The target was the small subunit of bacterial acetolactate synthase.

Target sequence: MKQTLILFMQDEPGVLNRISSLVRRRNFNIESIVAGRTEINGITRMTLVVNEPNEAKRVNIYNNLKRLVDVFDVVDATKENCHVREHVLMKISLKPDEIHEIEKLVLGGNCKILDQDPKCMILEISGDESTVEENINILSKFEVLELLRSGKMAMISGDQERNKPFLTRSEP

Starting minibinder: PPDGRADRTFAWRLPGKHYDLLDELFRAWGRVNRALHRNPADYEAVREFHREVAEIQRRADEANQ

The two are predicted to dock like this:
Amino acid sequence: MKQTLILFMQDEPGVLNRISSLVRRRNFNIESIVAGRTEINGITRMTLVVNEPNEAKRVNIYNNLKRLVDVFDVVDATKENCHVREHVLMKISLKPDEIHEIEKLVLGGNCKILDQDPKCMILEISGDESTVEENINILSKFEVLELLRSGKMAMISGDQERNKPFLTRSEP
Amino acid sequence: PPDGRADRTFAWRLPGKHYDLLDELFRAWGRVNRALHRNPADYEAVREFHREVAEIQRRADEANQ
């Protein structure tokens, strides 16, 4: 079962080292990590997806992360109503007579041409995991020169107070 | 989000338990963050970070085949 965790932490190398050590020590089976800055200066948000079938171990993963130094909060979004997005950049090689197939995908709305020259095309795919997988599979019939896939970014739906638990731990 | 990504934002898929790749990734993130703290316009550091991430991702993809 995939566990989706959202971590809020101080933007420092020390916290990343502690996360890496914990992950190794506890033998986490990581699927993906997406991290970046937040709307609050000095705070990093990380979406961590872990494959762990045992519920007690999932609770243990959550609790261990939550008590790390400079991790301000951990939100378990696994069963929450949330929006999930992935982004992909693909560079493909195609023949001139194949361009119309790409145009059909672009009209579908989940694929955008970012760059094109006589030899190749760069495409952006965005959407939920199933949409991204489907479009990658379709485009993989061409020669794939480069592929960059982000992994899941998750944000809990709604405007309820539980969507901001990290604010109670942040220094104003 | 708009066409651009936020500075120092990174995303990648890691192979299951390849913790050495994870260590490399977090070290690269730490280096670019320190460089941008000293000089927010250190575009060379950002280019190096992305090069390192791409190499780590390539190795992760091979390990997951």

All structures and binding changes here were predicted by computer, not measured at the bench.

## Mutant 1

Changing the binder's phenylalanine 10 to glutamine and arginine 13 to glutamate gave a predicted loss. Phe10 had rested against target Ile33 and Ala35, while Arg13 lay near the like-charged target Arg149. The mutant could not be placed reliably, but losing a hydrophobic ring may have outweighed any relief of repulsion.

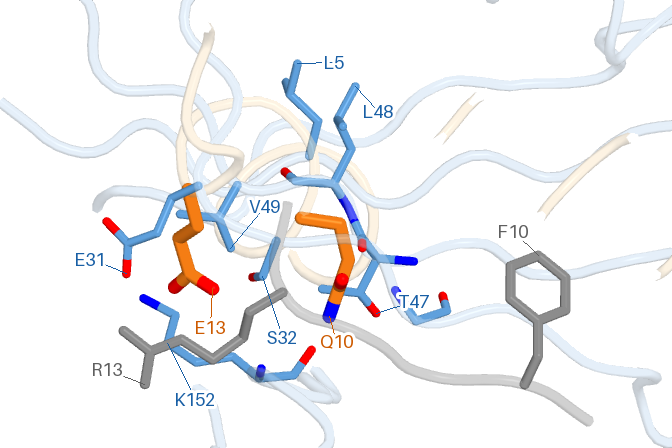
Phenylalanine 10 to glutamine and arginine 13 to glutamate, overlaid on the earlier pose, with old side chains gray, new ones orange and target residues, including Glu31 and Val34, blue. Each close-up shows one of several predicted models, with close polar atoms joined by dashes; the text follows the consensus of the predictions, so the two can differ.

## Mutant 2

Phenylalanine 10 to glutamine, now with lysine 17 to serine, also scored below the start. Lys17, in a binder loop, had touched target Asn27 and Asn29. No dependable pose emerged, though the shared substitution cast suspicion on Gln10.

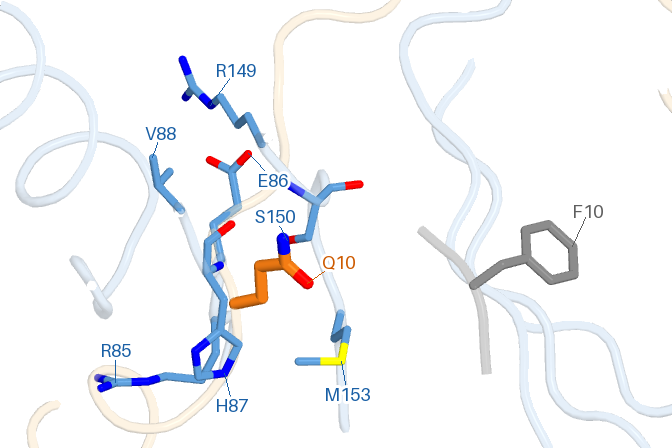
Phenylalanine 10 to glutamine on the earlier pose, with target Arg149 and Ser150.

## Mutant 3

Arginine 13 to tyrosine with leucine 22 to alanine ranked worse. The binder's helical Leu22 had met target Val23, which alanine might be too short to reach, but the new pose was uncertain.

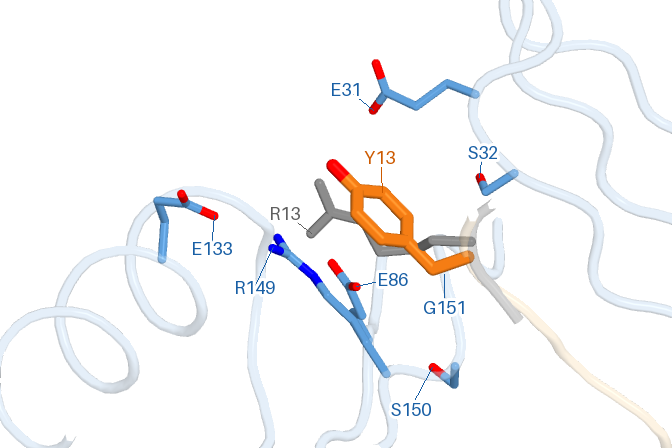
Arginine 13 to tyrosine, with target Glu31, Glu86 and Arg149.

## Mutant 4

Proline 15 to methionine and aspartate 20 to glutamate left the ranking about level. Met15 only grazed target residues 29 to 31. Glu20 gave up the salt bridge to target Arg24, suggesting that this pairing was dispensable.

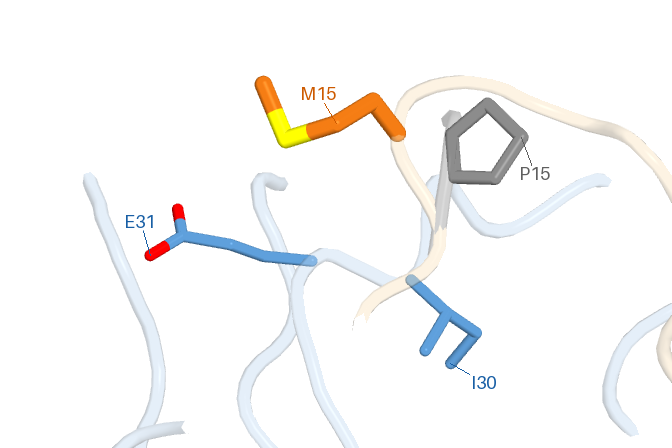
Proline 15 to methionine, with target Ile30 and Glu31.

## Mutant 5

Proline 2 to histidine with alanine 11 to histidine scored much like the start. Binder position 2 made no lasting contact either way. His11 stayed against target Val34 and Ser150 and added a hydrogen bond to the latter's backbone, without evident benefit.

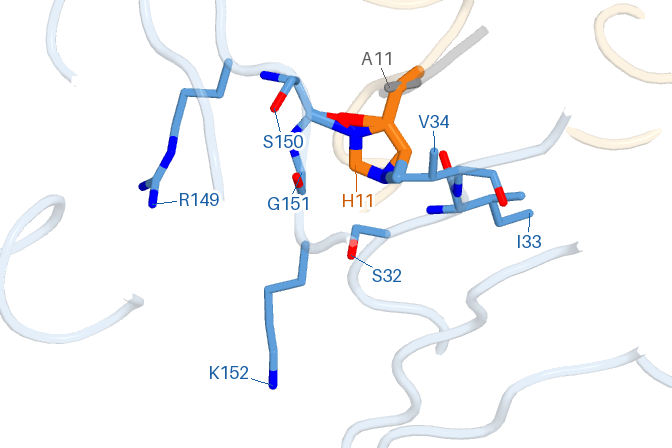
Alanine 11 to histidine, with target Val34 and Ser150.

## Mutant 6

With proline 15 to tyrosine and tryptophan 29 to lysine, the binder was predicted to bind more weakly. Pro15 had scarcely reached the target, whereas Trp29 had leaned on target Leu16. The pose was unresolved, but a charge plausibly suited that nonpolar surface poorly.

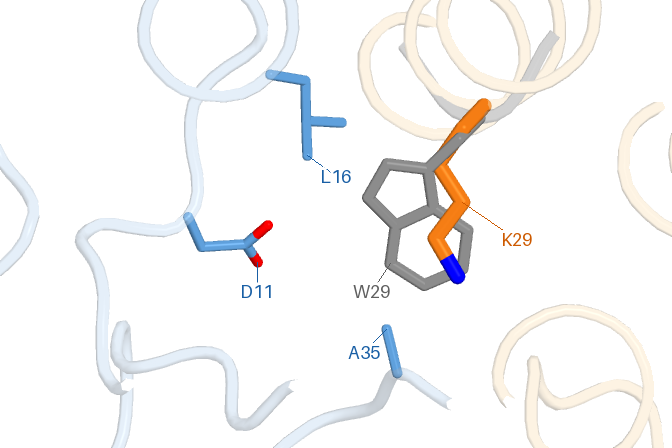
Tryptophan 29 to lysine on the earlier pose, with target Asp11, Leu16 and Ala35.

## Mutant 7

Tryptophan 12 to phenylalanine and asparagine 33 to methionine brought a large predicted gain, and this mutant became the working design. Phe12 kept the backbone hydrogen bond to target Ile33. Where Asn33 had only brushed target Asp11, Met33 lay across target Asp11, Glu12, Pro13 and Leu16. Binder Trp29 also reached target Met46, although Gly16 lost its backbone bond to target Ile30. Broader nonpolar packing was a likely explanation, but neither substitution was tested alone.

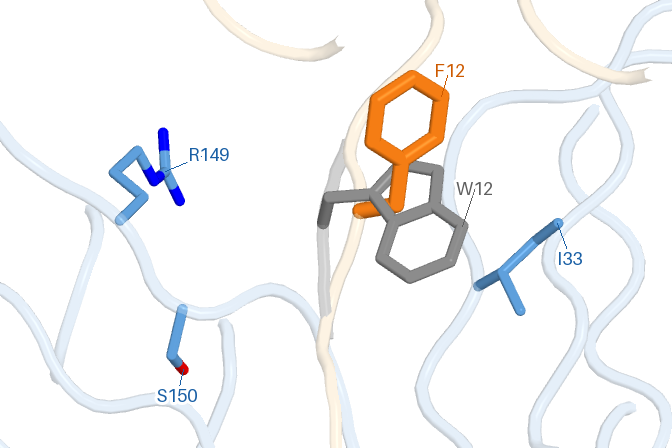
Tryptophan 12 to phenylalanine, with target Ile33, Arg149 and Ser150.

## Mutant 8

Aspartate 7 to asparagine plus methionine 33 to glutamine scored below the working design. Asn7 lost a faint contact with target Arg37. Gln33 hydrogen-bonded to target Asp11 but left target Leu16, and binder Trp29 withdrew from target Ala35, Thr44 and Met46. The new polar bonds apparently did not repay the lost packing.

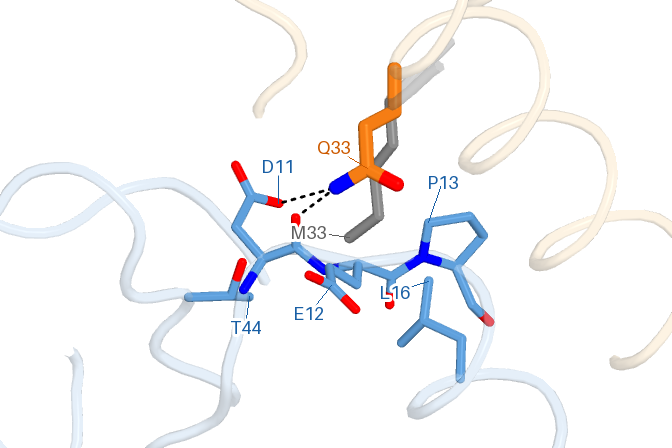
Methionine 33 to glutamine, with target Asp11, Pro13 and Leu16.

## Mutant 9

Aspartate 23 to serine with tryptophan 29 to isoleucine ranked far worse. Asp23 had formed a hydrogen bond to target Ser20 and a salt bridge to target Arg24, and Trp29 had spanned target Leu16, Ala35, Thr44 and Met46. Lost charge and lost bulk could both have mattered, though no trustworthy pose was available to check.

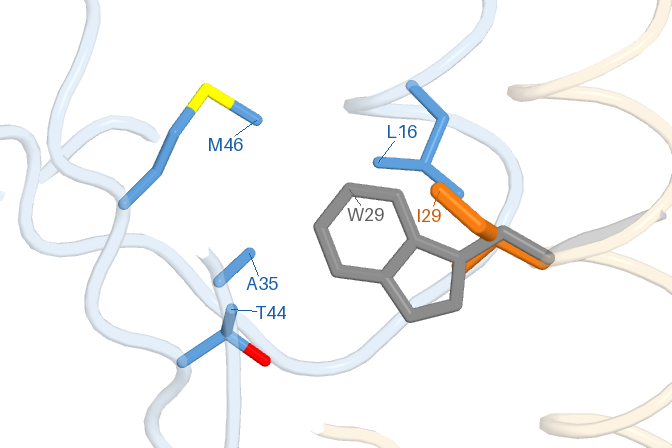
Tryptophan 29 to isoleucine on the earlier pose, with target Leu16, Ala35 and Met46.

## Mutant 10

The mutant combining arginine 5 to methionine and phenylalanine 10 to tyrosine was predicted to bind worse. Met5 lacked arginine's hydrogen bond to target Asn41, and binder Asp3 lost its salt bridge to target Arg37. Tyr10 held on to target Ala35 but not Ile33, perhaps because its hydroxyl fitted poorly among nonpolar neighbors.

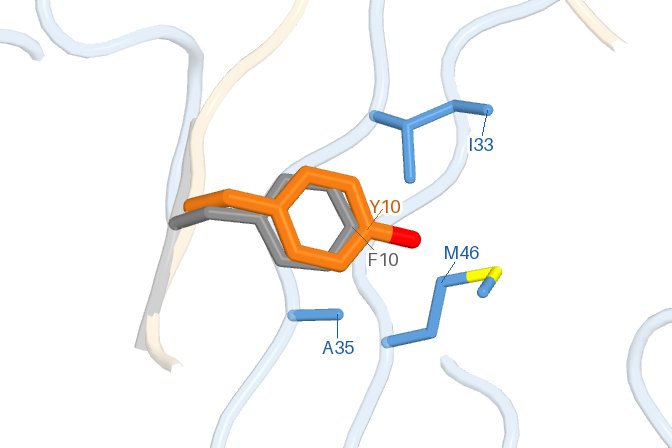
Phenylalanine 10 to tyrosine, with target Ile33, Ala35 and Met46.

## Mutant 11

Aspartate 20 to asparagine and leucine 22 to tyrosine produced a large predicted loss. The old residues had engaged target Arg24 and Val23, respectively, and the new ones could not be located with confidence. Since mutant 4 had tolerated losing that Arg24 salt bridge, crowding by Tyr22 seemed the likelier cause.

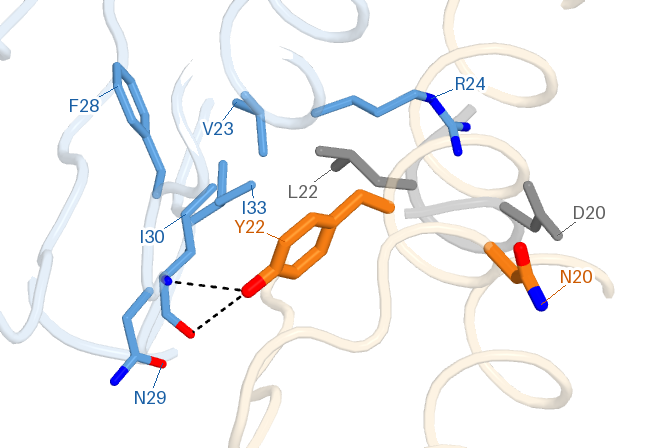
Aspartate 20 to asparagine and leucine 22 to tyrosine, with target Val23 and Arg24.

## Mutant 12

With phenylalanine 12 to leucine and proline 15 to glycine, the binder was predicted to bind more tightly, and both substitutions entered the working design. Leu12 preserved the backbone bond to target Ile33. Pro15 had merely skimmed target Ile30 and Glu31, but Gly15 made backbone hydrogen bonds to both, and binder Leu14 and Gly16 gained contacts with that same Ile30. Glycine has the flexibility and amide hydrogen that proline lacks, which probably let the loop settle against the target.

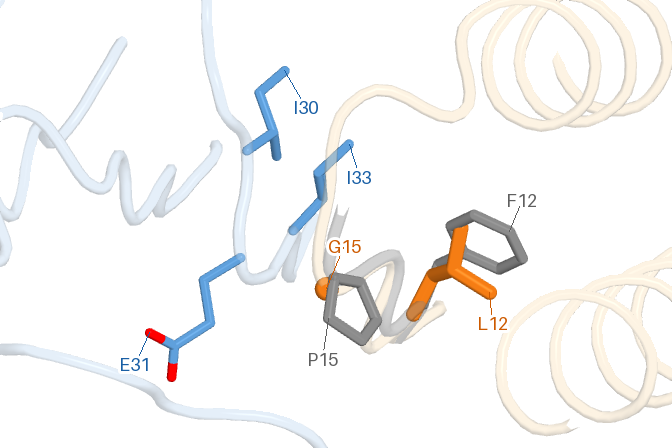
Phenylalanine 12 to leucine and proline 15 to glycine, with target Ile30, Glu31 and Ile33.

## Mutant 13

Leucine 22 to valine with phenylalanine 26 to lysine ranked worse. Val22 touched target Ser20 instead of Val23. Lys26 stayed near target Leu16 and Ser20 but lost the ring's contacts with target Ile19, Ile33 and Met46, and binder Trp29 also shed packing. The target's hydrophobic patch seemed less well covered.

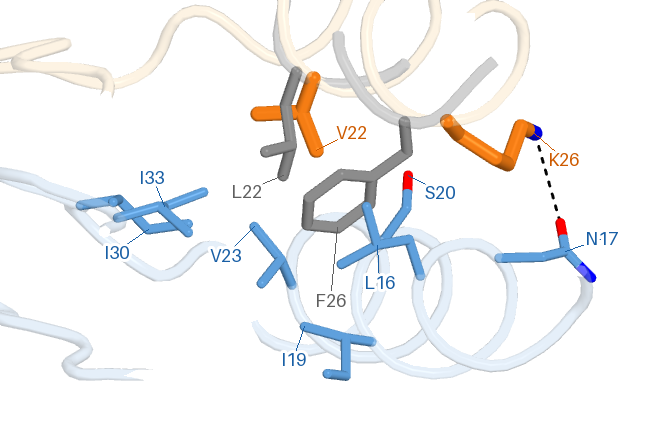
Leucine 22 to valine and phenylalanine 26 to lysine, with target Leu16, Ser20 and Val23.

## Mutant 14

Leucine 12 to tyrosine and leucine 22 to methionine scored far below the working design. Tyr12 kept its backbone bond to target Ile33, and Met22 added contact with that residue while retaining target Val23. The contacts did not explain the drop.

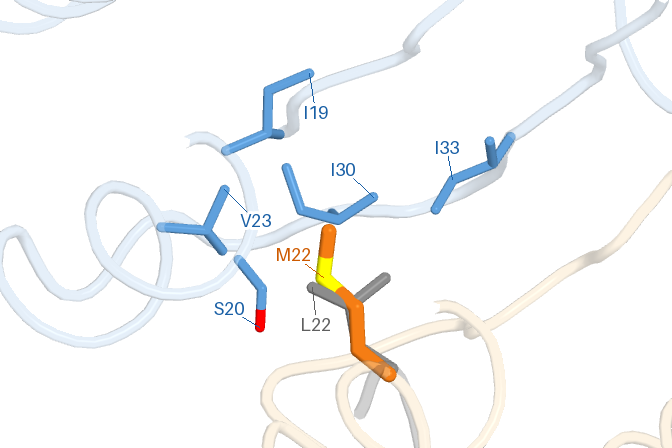
Leucine 22 to methionine, with target Val23 and Ile33.

## Mutant 15

Arginine 8 to phenylalanine with leucine 12 to phenylalanine ranked better and became the working design. Phe8 traded a salt bridge with target Asp11 for glancing contact with target residues 35 to 37. Phe12 kept the backbone bond to target Ile33, and binder Trp29 newly reached target Met9. That packing may have helped, but the credit could not be assigned to either substitution.

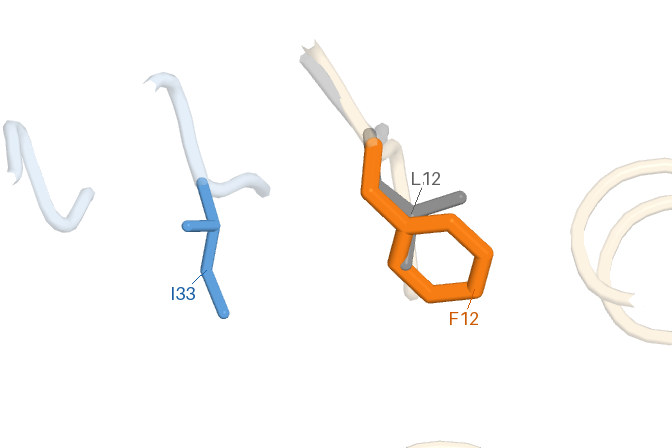
Leucine 12 to phenylalanine, with target Ile33.

## Mutant 16

Changing phenylalanine 26 to tyrosine and histidine 37 to alanine led to a large predicted loss. Tyr26 retained target Leu16 and Ser20 but lost Ile19 and Ile33, possibly because its hydroxyl resisted burial. Ala37 lacked histidine's hydrogen bond to the backbone of target Asp11, and binder Trp29 slipped off target Met9.

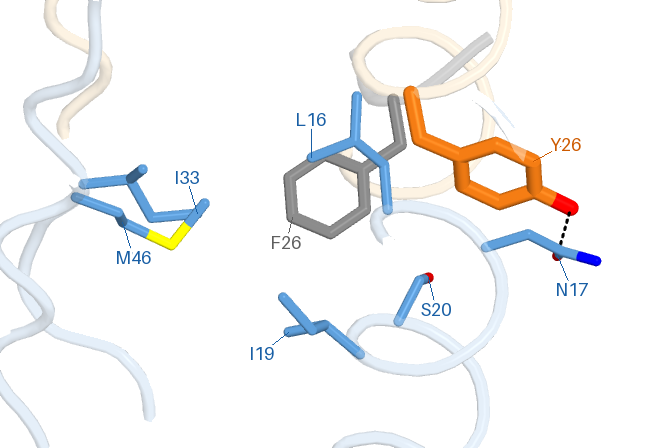
Phenylalanine 26 to tyrosine, with target Leu16, Ile19, Ser20 and Ile33.

## Mutant 17

Phenylalanine 12 to glutamine plus lysine 17 to threonine gave a mutant predicted to bind far more weakly. Phe12 had paired through its backbone with target Ile33, and Lys17 had lain along target Asn27, Phe28 and Asn29. Without a reliable pose, either substitution could have been responsible.

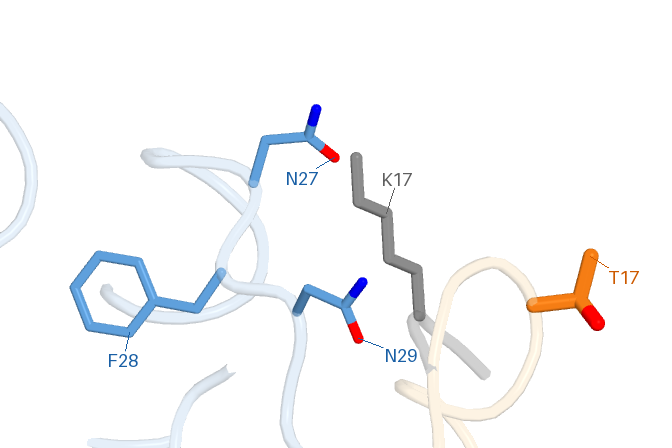
Lysine 17 to threonine on the earlier pose, with target Asn27, Phe28 and Asn29.

## Mutant 18

Methionine 33 to glutamine with tyrosine 43 to arginine ranked about the same and was not kept. Binder position 43 had no persistent target contact. Gln33 again left target Leu16 and hydrogen-bonded to target Asp11, but binder Trp29 kept its packing, which may explain the difference from mutant 8.

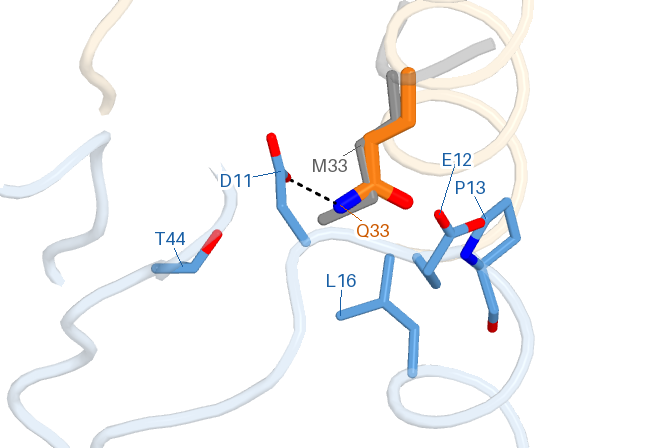
Methionine 33 to glutamine, with target Asp11, Glu12, Pro13 and Leu16.

## The final design and its interface

Mutant 15 was the best overall and ranked far above the start. It carried arginine 8 to phenylalanine, tryptophan 12 to phenylalanine, proline 15 to glycine and asparagine 33 to methionine.

Final sequence: PPDGRADFTFAFRLGGKHYDLLDELFRAWGRVMRALHRNPADYEAVREFHREVAEIQRRADEANQ

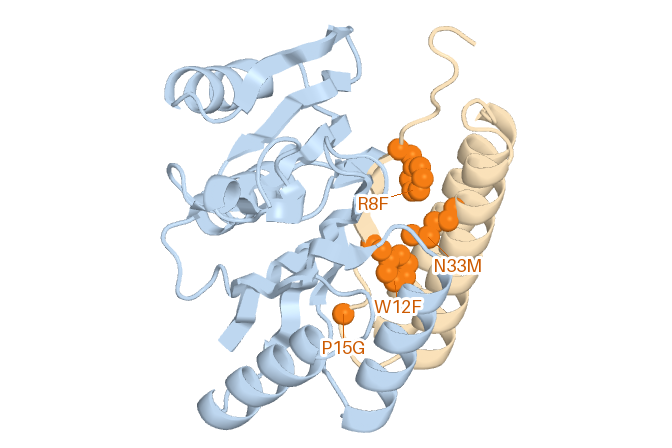
The final complex, with the target pale blue, the binder pale orange and side chains that differ from the start as orange spheres.

The predictions favored a binder whose strand and loop, from positions 10 to 16, paired with the target's backbone between Ile30 and Ala35. The better designs had phenylalanine at 10, phenylalanine or leucine at 12, and glycine at 15.

On the binder's helix, they favored nonpolar cover for the target's Leu16, Ile19, Val23, Ile33 and Met46: leucine at 22, phenylalanine at 26, tryptophan at 29 and methionine at 33, where glutamine was tolerated in one setting. Around this core, binder Asp20 and Asp23 paired with target Arg24, binder Lys17 and the unvaried Tyr19 met the target loop around Asn27, and binder His37 bonded to the backbone of target Asp11.

Because substitutions came in pairs, what to avoid remained an inference. The predictions disfavored mutants with polar groups at binder positions 10, 12 or 26, even a tyrosine hydroxyl, as well as those with a smaller or charged residue at 29 or any tested replacement for Leu22.